User: What surface does this minibinder cover on its target, a DUF4367 domain-containing protein from Bacillota?

Target: MIVKDQEKLNDYTCFKVILPQYLPEGYEFDRAEFYKGENGVVKDSKYIDLYFVNKETGKQIFMQQRFADEETAYSMSTGDKIEKVKINGVDAVISDGGNIDWENNGVLYSMHMHGKDISRSEIIKAAESVK

Starting binder: DDEDDIIFLLFIFFHKLIRIGRLSEETLQELLKFVERIVKTGNPELRNLVKELIEIVEEILRRRRRRRRRRRRR

Expert: It covers a face of beta strands and the adjoining loops. Its first helix lies across target Phe62 and His112, with target Tyr47, Tyr74, Met76 and Thr78 around them. All structures and binding effects here are model predictions, not experimental results.

User: The first candidate puts glutamine in place of binder Arg19, which contacts target Tyr35 and Tyr47 and forms a salt bridge with Asp49. What happens?

Expert: The edit is predicted to be harmless, without benefit, and is not kept. The pose shifts, but glutamine retains both tyrosine contacts and hydrogen-bonds to target Asp49, so the charge seems dispensable.

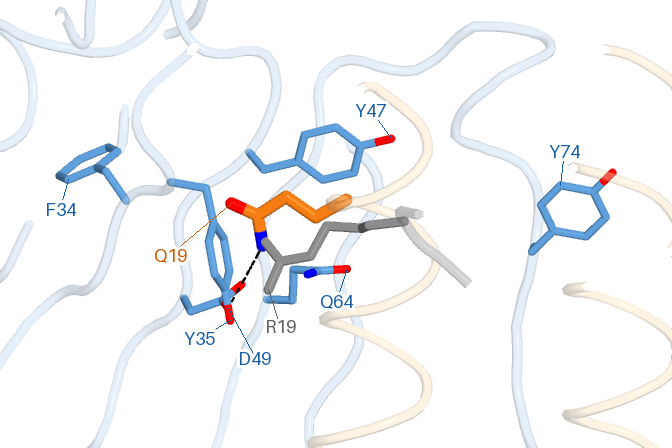
Glutamine (orange) in place of Arg19 (gray), with target residues in blue, including Tyr35, Tyr47 and Asp49. Here and below, any dashes link polar atoms that lie close in one sampled model; the description keeps to bonds found in a majority of the models.

User: What if that edit comes with glutamine in place of Phe14, which touches target Met76, and proline in place of Ile20, which has no steady contact?

Expert: This candidate is superior by the score, and all three edits carry forward. In a shifted pose, binder Ile18, Gln19 and Pro20 meet target Tyr47, while Gln14 only grazes target Met76. Proline may stiffen the loop, though its contribution is not isolated.

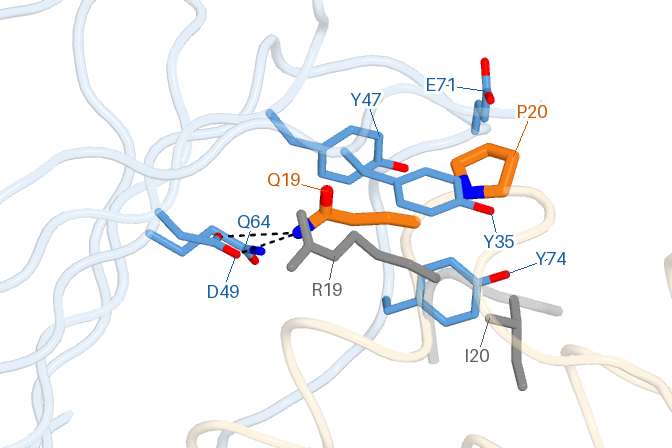
Glutamine and proline in place of Arg19 and Ile20, near target Tyr35, Tyr47 and Asp49.

User: Binder Glu52 now rests against target Thr78 and hydrogen-bonds to its backbone and side chain. What about aspartate in its place?

Expert: The score is about level, so Glu52 stays. The shorter acid keeps a hydrogen bond to target Thr78, which apparently suffices.

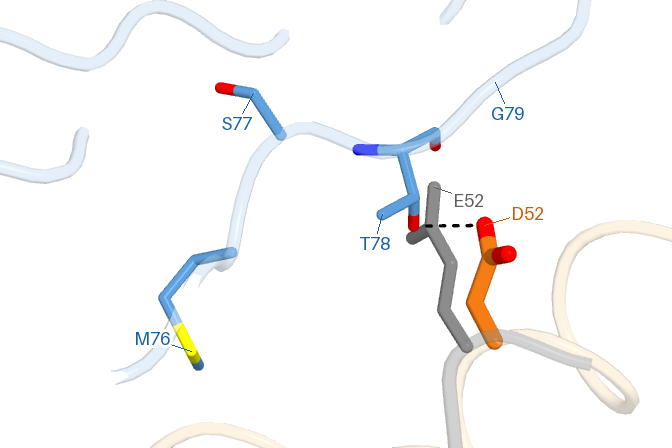
Aspartate in place of Glu52, near target Ser77, Thr78 and Gly79.

User: And alanine in place of Arg63, which lies against target Tyr74 and hydrogen-bonds to the Glu71 backbone?

Expert: That is predicted to be harmful and is dropped. Alanine makes no steady contact, and binder Glu59 and Ile60 also lose target Tyr74. The long arginine probably anchors this part of the third helix.

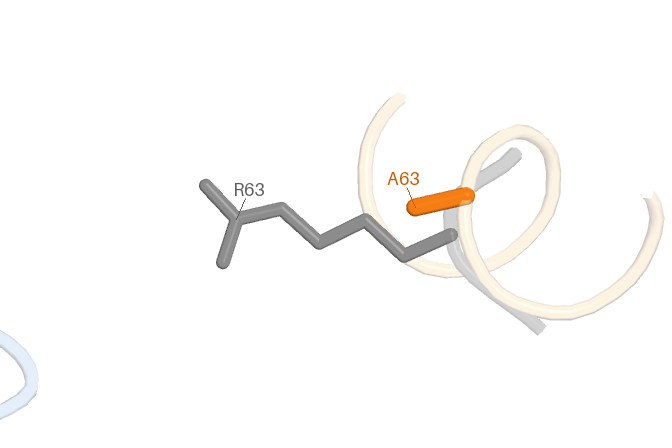
Alanine in place of Arg63, with the old binder laid onto the new pose and no target residue near enough to draw.

User: What about arginine in place of Glu45, which has no steady target contact?

Expert: It is predicted to be helpful and joins the best design so far. Arg45 also lacks a steady partner, although binder Arg22 gains a salt bridge to target Asp49, and binder Asp4 meets target Lys116. The contacts offer no direct explanation.

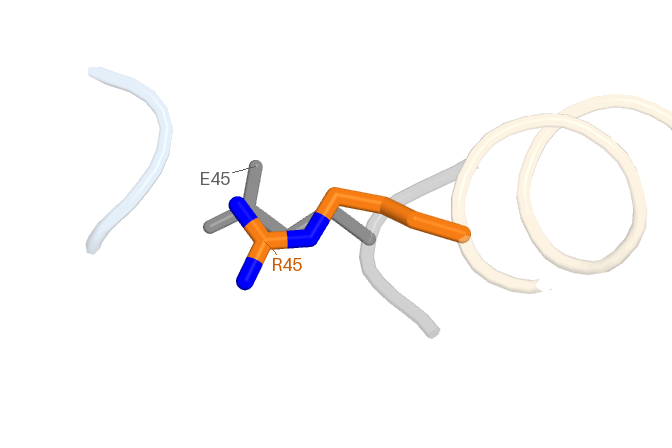
Arginine in place of Glu45, with no target residue near enough to draw.

User: Next come leucine in place of Pro20, which touches target Tyr47, and phenylalanine in place of Arg63, which engages target Glu71, Ala73 and Tyr74. How do they fare?

Expert: By the score, the pair is inferior and is set aside. The pose shifts, and neither new residue holds a contact. Phenylalanine cannot reproduce arginine's hydrogen bonds to the target backbone, and leucine may loosen the loop.

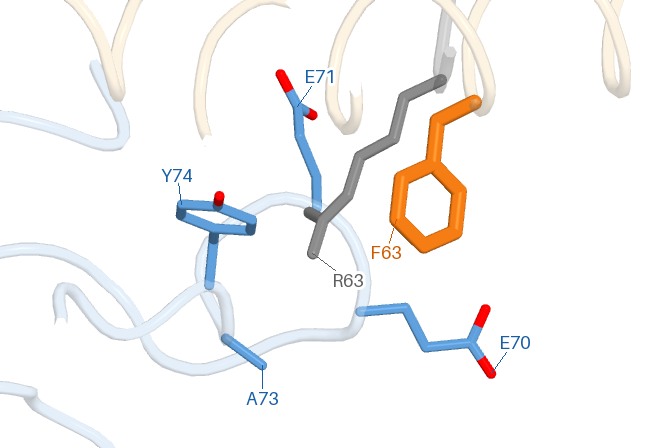
Phenylalanine in place of Arg63, with target Glu71, Ala73 and Tyr74.

User: Consider proline in place of Arg22, lysine in place of Glu52 and serine in place of Ile60. On the target, the arginine contacts Glu33, Asp49 and Tyr35, the glutamate Ser77 and Thr78, and the isoleucine Tyr74.

Expert: Together they are predicted to be harmful, so none stays. Proline and lysine only brush the target, and serine has no steady contact. Losing two salt bridges and nonpolar packing could both matter.

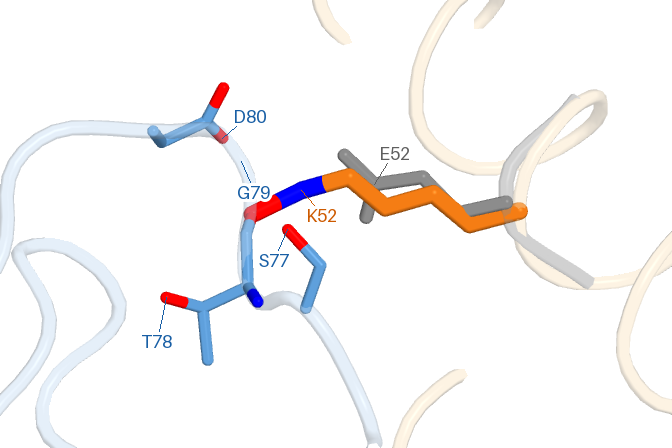
Lysine in place of Glu52, near target Ser77, Thr78 and Gly79.

User: What about glutamate in place of both Asp4 and Asp5, which contact target Lys116 and His114 respectively, plus tyrosine in place of Glu52, beside target Ser77 and Thr78?

Expert: This candidate is inferior by the score and is discarded. Binder Glu4 moves to target Gly115, binder Glu5 loses the hydrogen bond to target His114, and the tyrosine meets target Ser77 and Gly79. The longer acids may fit poorly, but the effects cannot be separated.

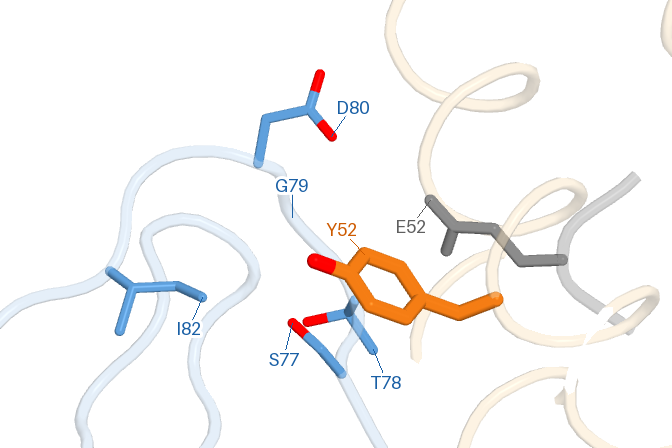
Tyrosine in place of Glu52, near target Ser77, Thr78 and Gly79.

User: Binder Phe11 sits against target Phe62, Asn99 and His112. What follows from threonine in its place, with valine in place of Arg63 at the target's Tyr74 loop?

Expert: The combination is predicted to be harmful and is not kept. Threonine touches only target His112, and valine has no steady partner. Both are probably too short to span the original contacts.

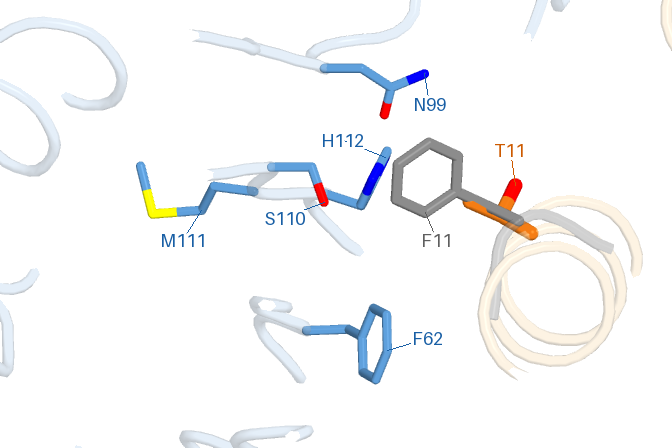
Threonine in place of Phe11, with target Phe62, Asn99 and His112.

User: And serine in place of Asp4, which touches target Lys116, with threonine in place of Ile60, which touches target Tyr74?

Expert: That candidate is far inferior by the score and is dropped. Its placement on the target is too uncertain for contacts to explain why.

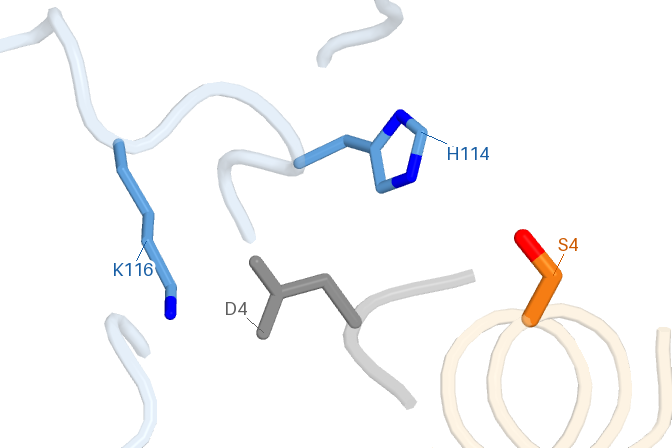
Serine in place of Asp4, laid onto the earlier design's pose, with target His114 and Lys116.

User: What about phenylalanine in place of Leu49, which grazes target Thr78, and leucine in place of Ile54, which has no steady contact?

Expert: The pair is predicted to be helpful, and both carry forward. Binder Phe49 spreads over target Thr78, Gly79 and Asp80, while binder Leu54 stays off the interface. The broad ring plausibly covers that loop better, though either edit may contribute.

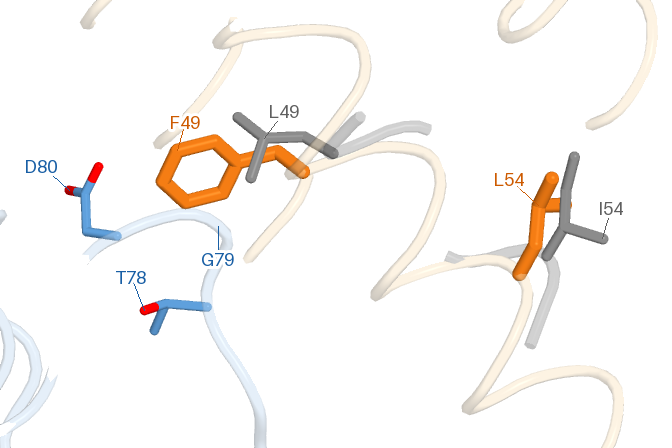
Phenylalanine and leucine in place of Leu49 and Ile54, with target Thr78, Gly79 and Asp80.

User: Binder Phe8 contacts target Gln60, Phe62, His112, Met113 and His114. How does leucine do in its place?

Expert: It is predicted to be harmless but no better, so Phe8 remains. Leucine keeps only target His112. New contacts, including a salt bridge from binder Asp5 to target Lys59, may compensate.

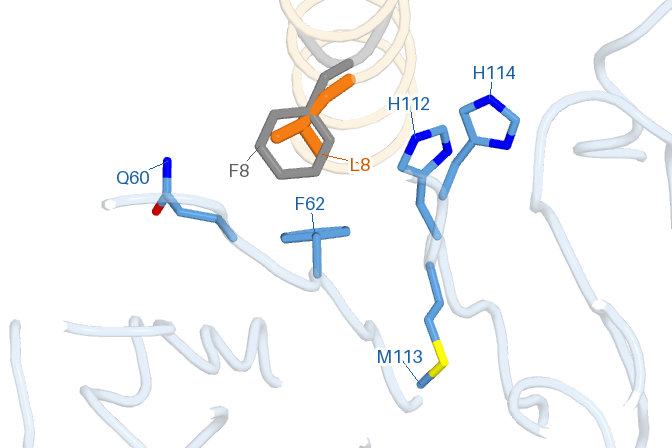
Leucine in place of Phe8, with target Gln60, Phe62, His112 and His114.

User: And tyrosine in place of Ile7, which only brushes target His112?

Expert: Superior by the score, this becomes the best design so far. Tyrosine lies against target Thr78, Asp80, Gly97 and His112, and hydrogen-bonds to Thr78, Asp80 and Asn99. Its ring likely fills unused space while its hydroxyl suits the polar surroundings.

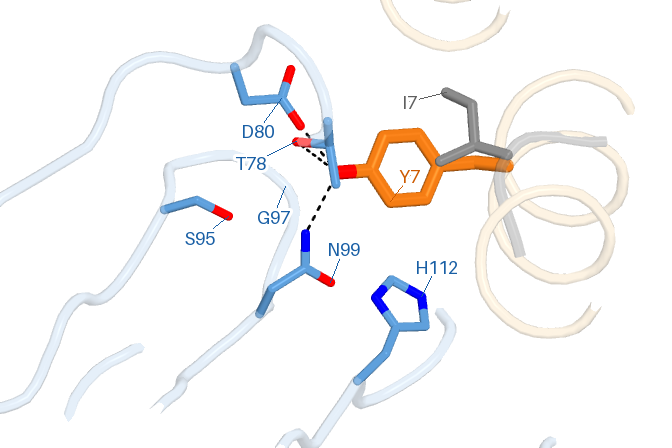
Tyrosine in place of Ile7, with target Thr78, Asp80, Asn99 and His112.

User: Another candidate has methionine in place of Asp1, valine in place of Phe11 and phenylalanine in place of Ile18. On the target, the old residues respectively contact Lys116; Phe62, Asn99, Met111 and His112; and Tyr47, Arg66, Tyr74 and Met76.

Expert: It is predicted to be very harmful and is discarded. Methionine loses the salt bridge to target Lys116, valine retains only target His112, and phenylalanine keeps just target Tyr74 and Met76. Thinner packing at the center may account for part of the decline.

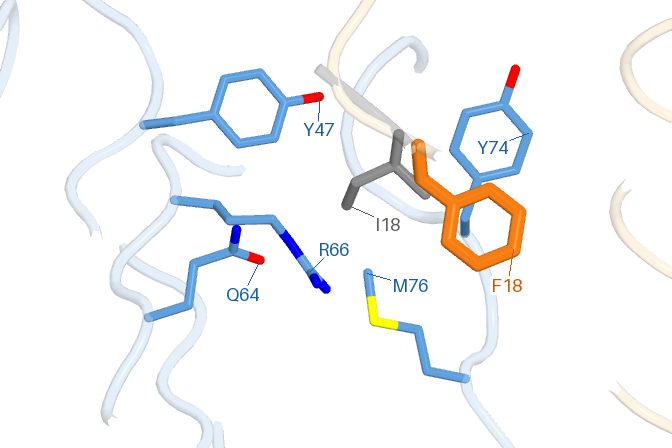
Phenylalanine in place of Ile18, with target Tyr47, Arg66, Tyr74 and Met76.

User: What about leucine in place of Tyr7, with its bonds to target Thr78, Asp80 and Asn99, and arginine in place of Lys16, which pairs with target Glu33?

Expert: The result is inferior by the score, and neither stays. Arginine preserves the salt bridge and adds a hydrogen bond to target Tyr51, but leucine has no steady contact. Losing the tyrosine's network is the likelier cause.

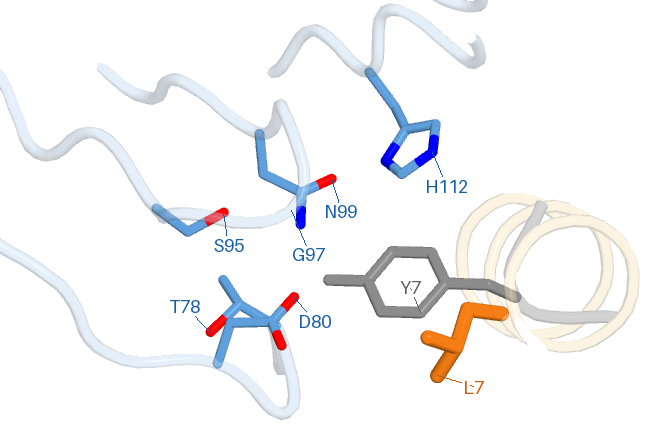
Leucine in place of Tyr7, with target Thr78, Asp80, Asn99 and His112.

User: Binder Gln14 now touches target Met76 and hydrogen-bonds to the Ser77 backbone. What does methionine do in its place?

Expert: This edit is predicted to be very harmful, so Gln14 stays. Methionine still touches target Met76, but the backbone bond disappears, as does binder Tyr7's bond to target Asp80. The amide probably helps align the helix with this loop.

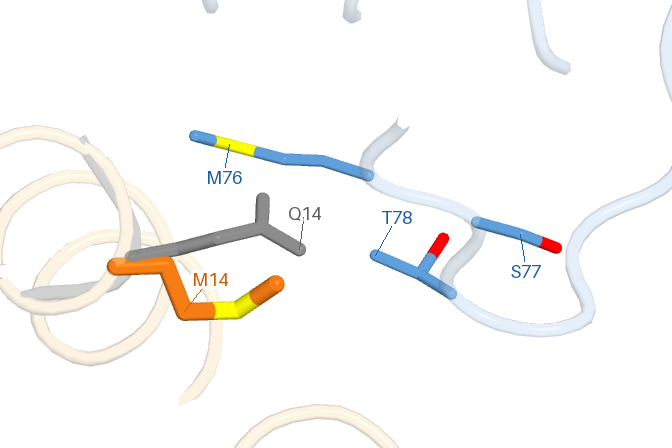
Methionine in place of Gln14, with target Met76, Ser77 and Thr78.

User: And asparagine in place of Asp4, whose backbone hydrogen-bonds to target His114, with histidine in place of Ile56, which rests on target Tyr74?

Expert: By the score, this is far inferior and is not kept. Histidine still meets target Tyr74, but asparagine only skims the target, and binder Asp1 loses its salt bridge. Removing a charge near target Lys116 and making the tyrosine contact more polar could both contribute.

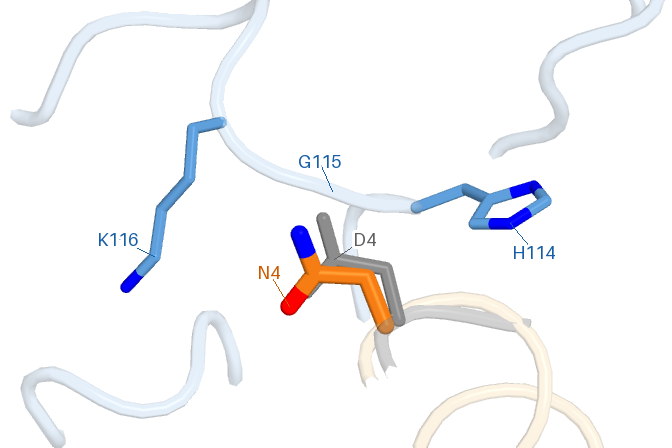
Asparagine in place of Asp4, with target His114, Gly115 and Lys116.

User: Which design is best overall?

Expert: The best is this sequence: DDEDDIYFLLFIFQHKLIQPGRLSEETLQELLKFVERIVKTGNPRLRNFVKELLEIVEEILRRRRRRRRRRRRR

It carries Tyr7, Gln14, Gln19, Pro20, Arg45, Phe49 and Leu54, and is far superior to the start by the score. Its interface is confidently predicted, with binder Arg45 now forming a salt bridge to target Asp80.

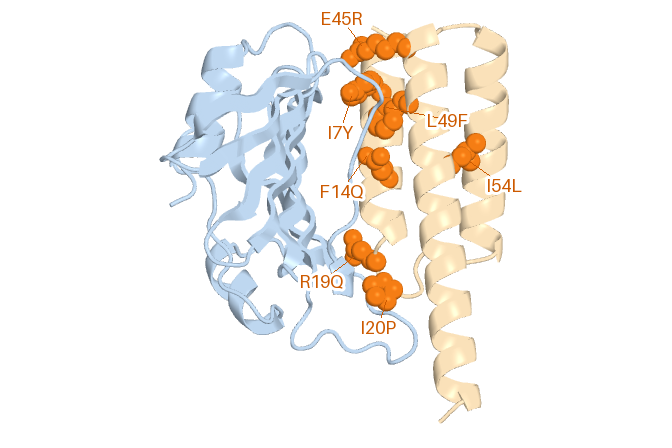
The final complex, with the target pale blue, the binder pale orange and side chains that differ from the start as orange spheres.

User: What does this target want from a binder?

Expert: The predictions favor a first helix that combines packing with well-placed hydrogen bonds. Binder Tyr7 suits the polar patch at target Thr78, Asp80 and Asn99, and binder Gln14 offers an amide to the target's Ser77 backbone. Binder Phe11, His15 and Ile18 cover the center, though none is tested alone. At the edges, the predictions favor binder Arg63 against the target's Tyr74 loop and Arg45 over glutamate. Combined edits also support Pro20, Phe49, aspartates near the binder's amino terminus, and nonpolar Ile56 and Ile60.

Binder positions 8, 19 and 52 tolerate leucine, glutamine and aspartate respectively. The predictions argue against removing the hydrogen-bonding side chains at binder positions 7, 14 and 63 and, less certainly, against shrinking Phe11, replacing Asp4 or putting polar residues at positions 56 and 60.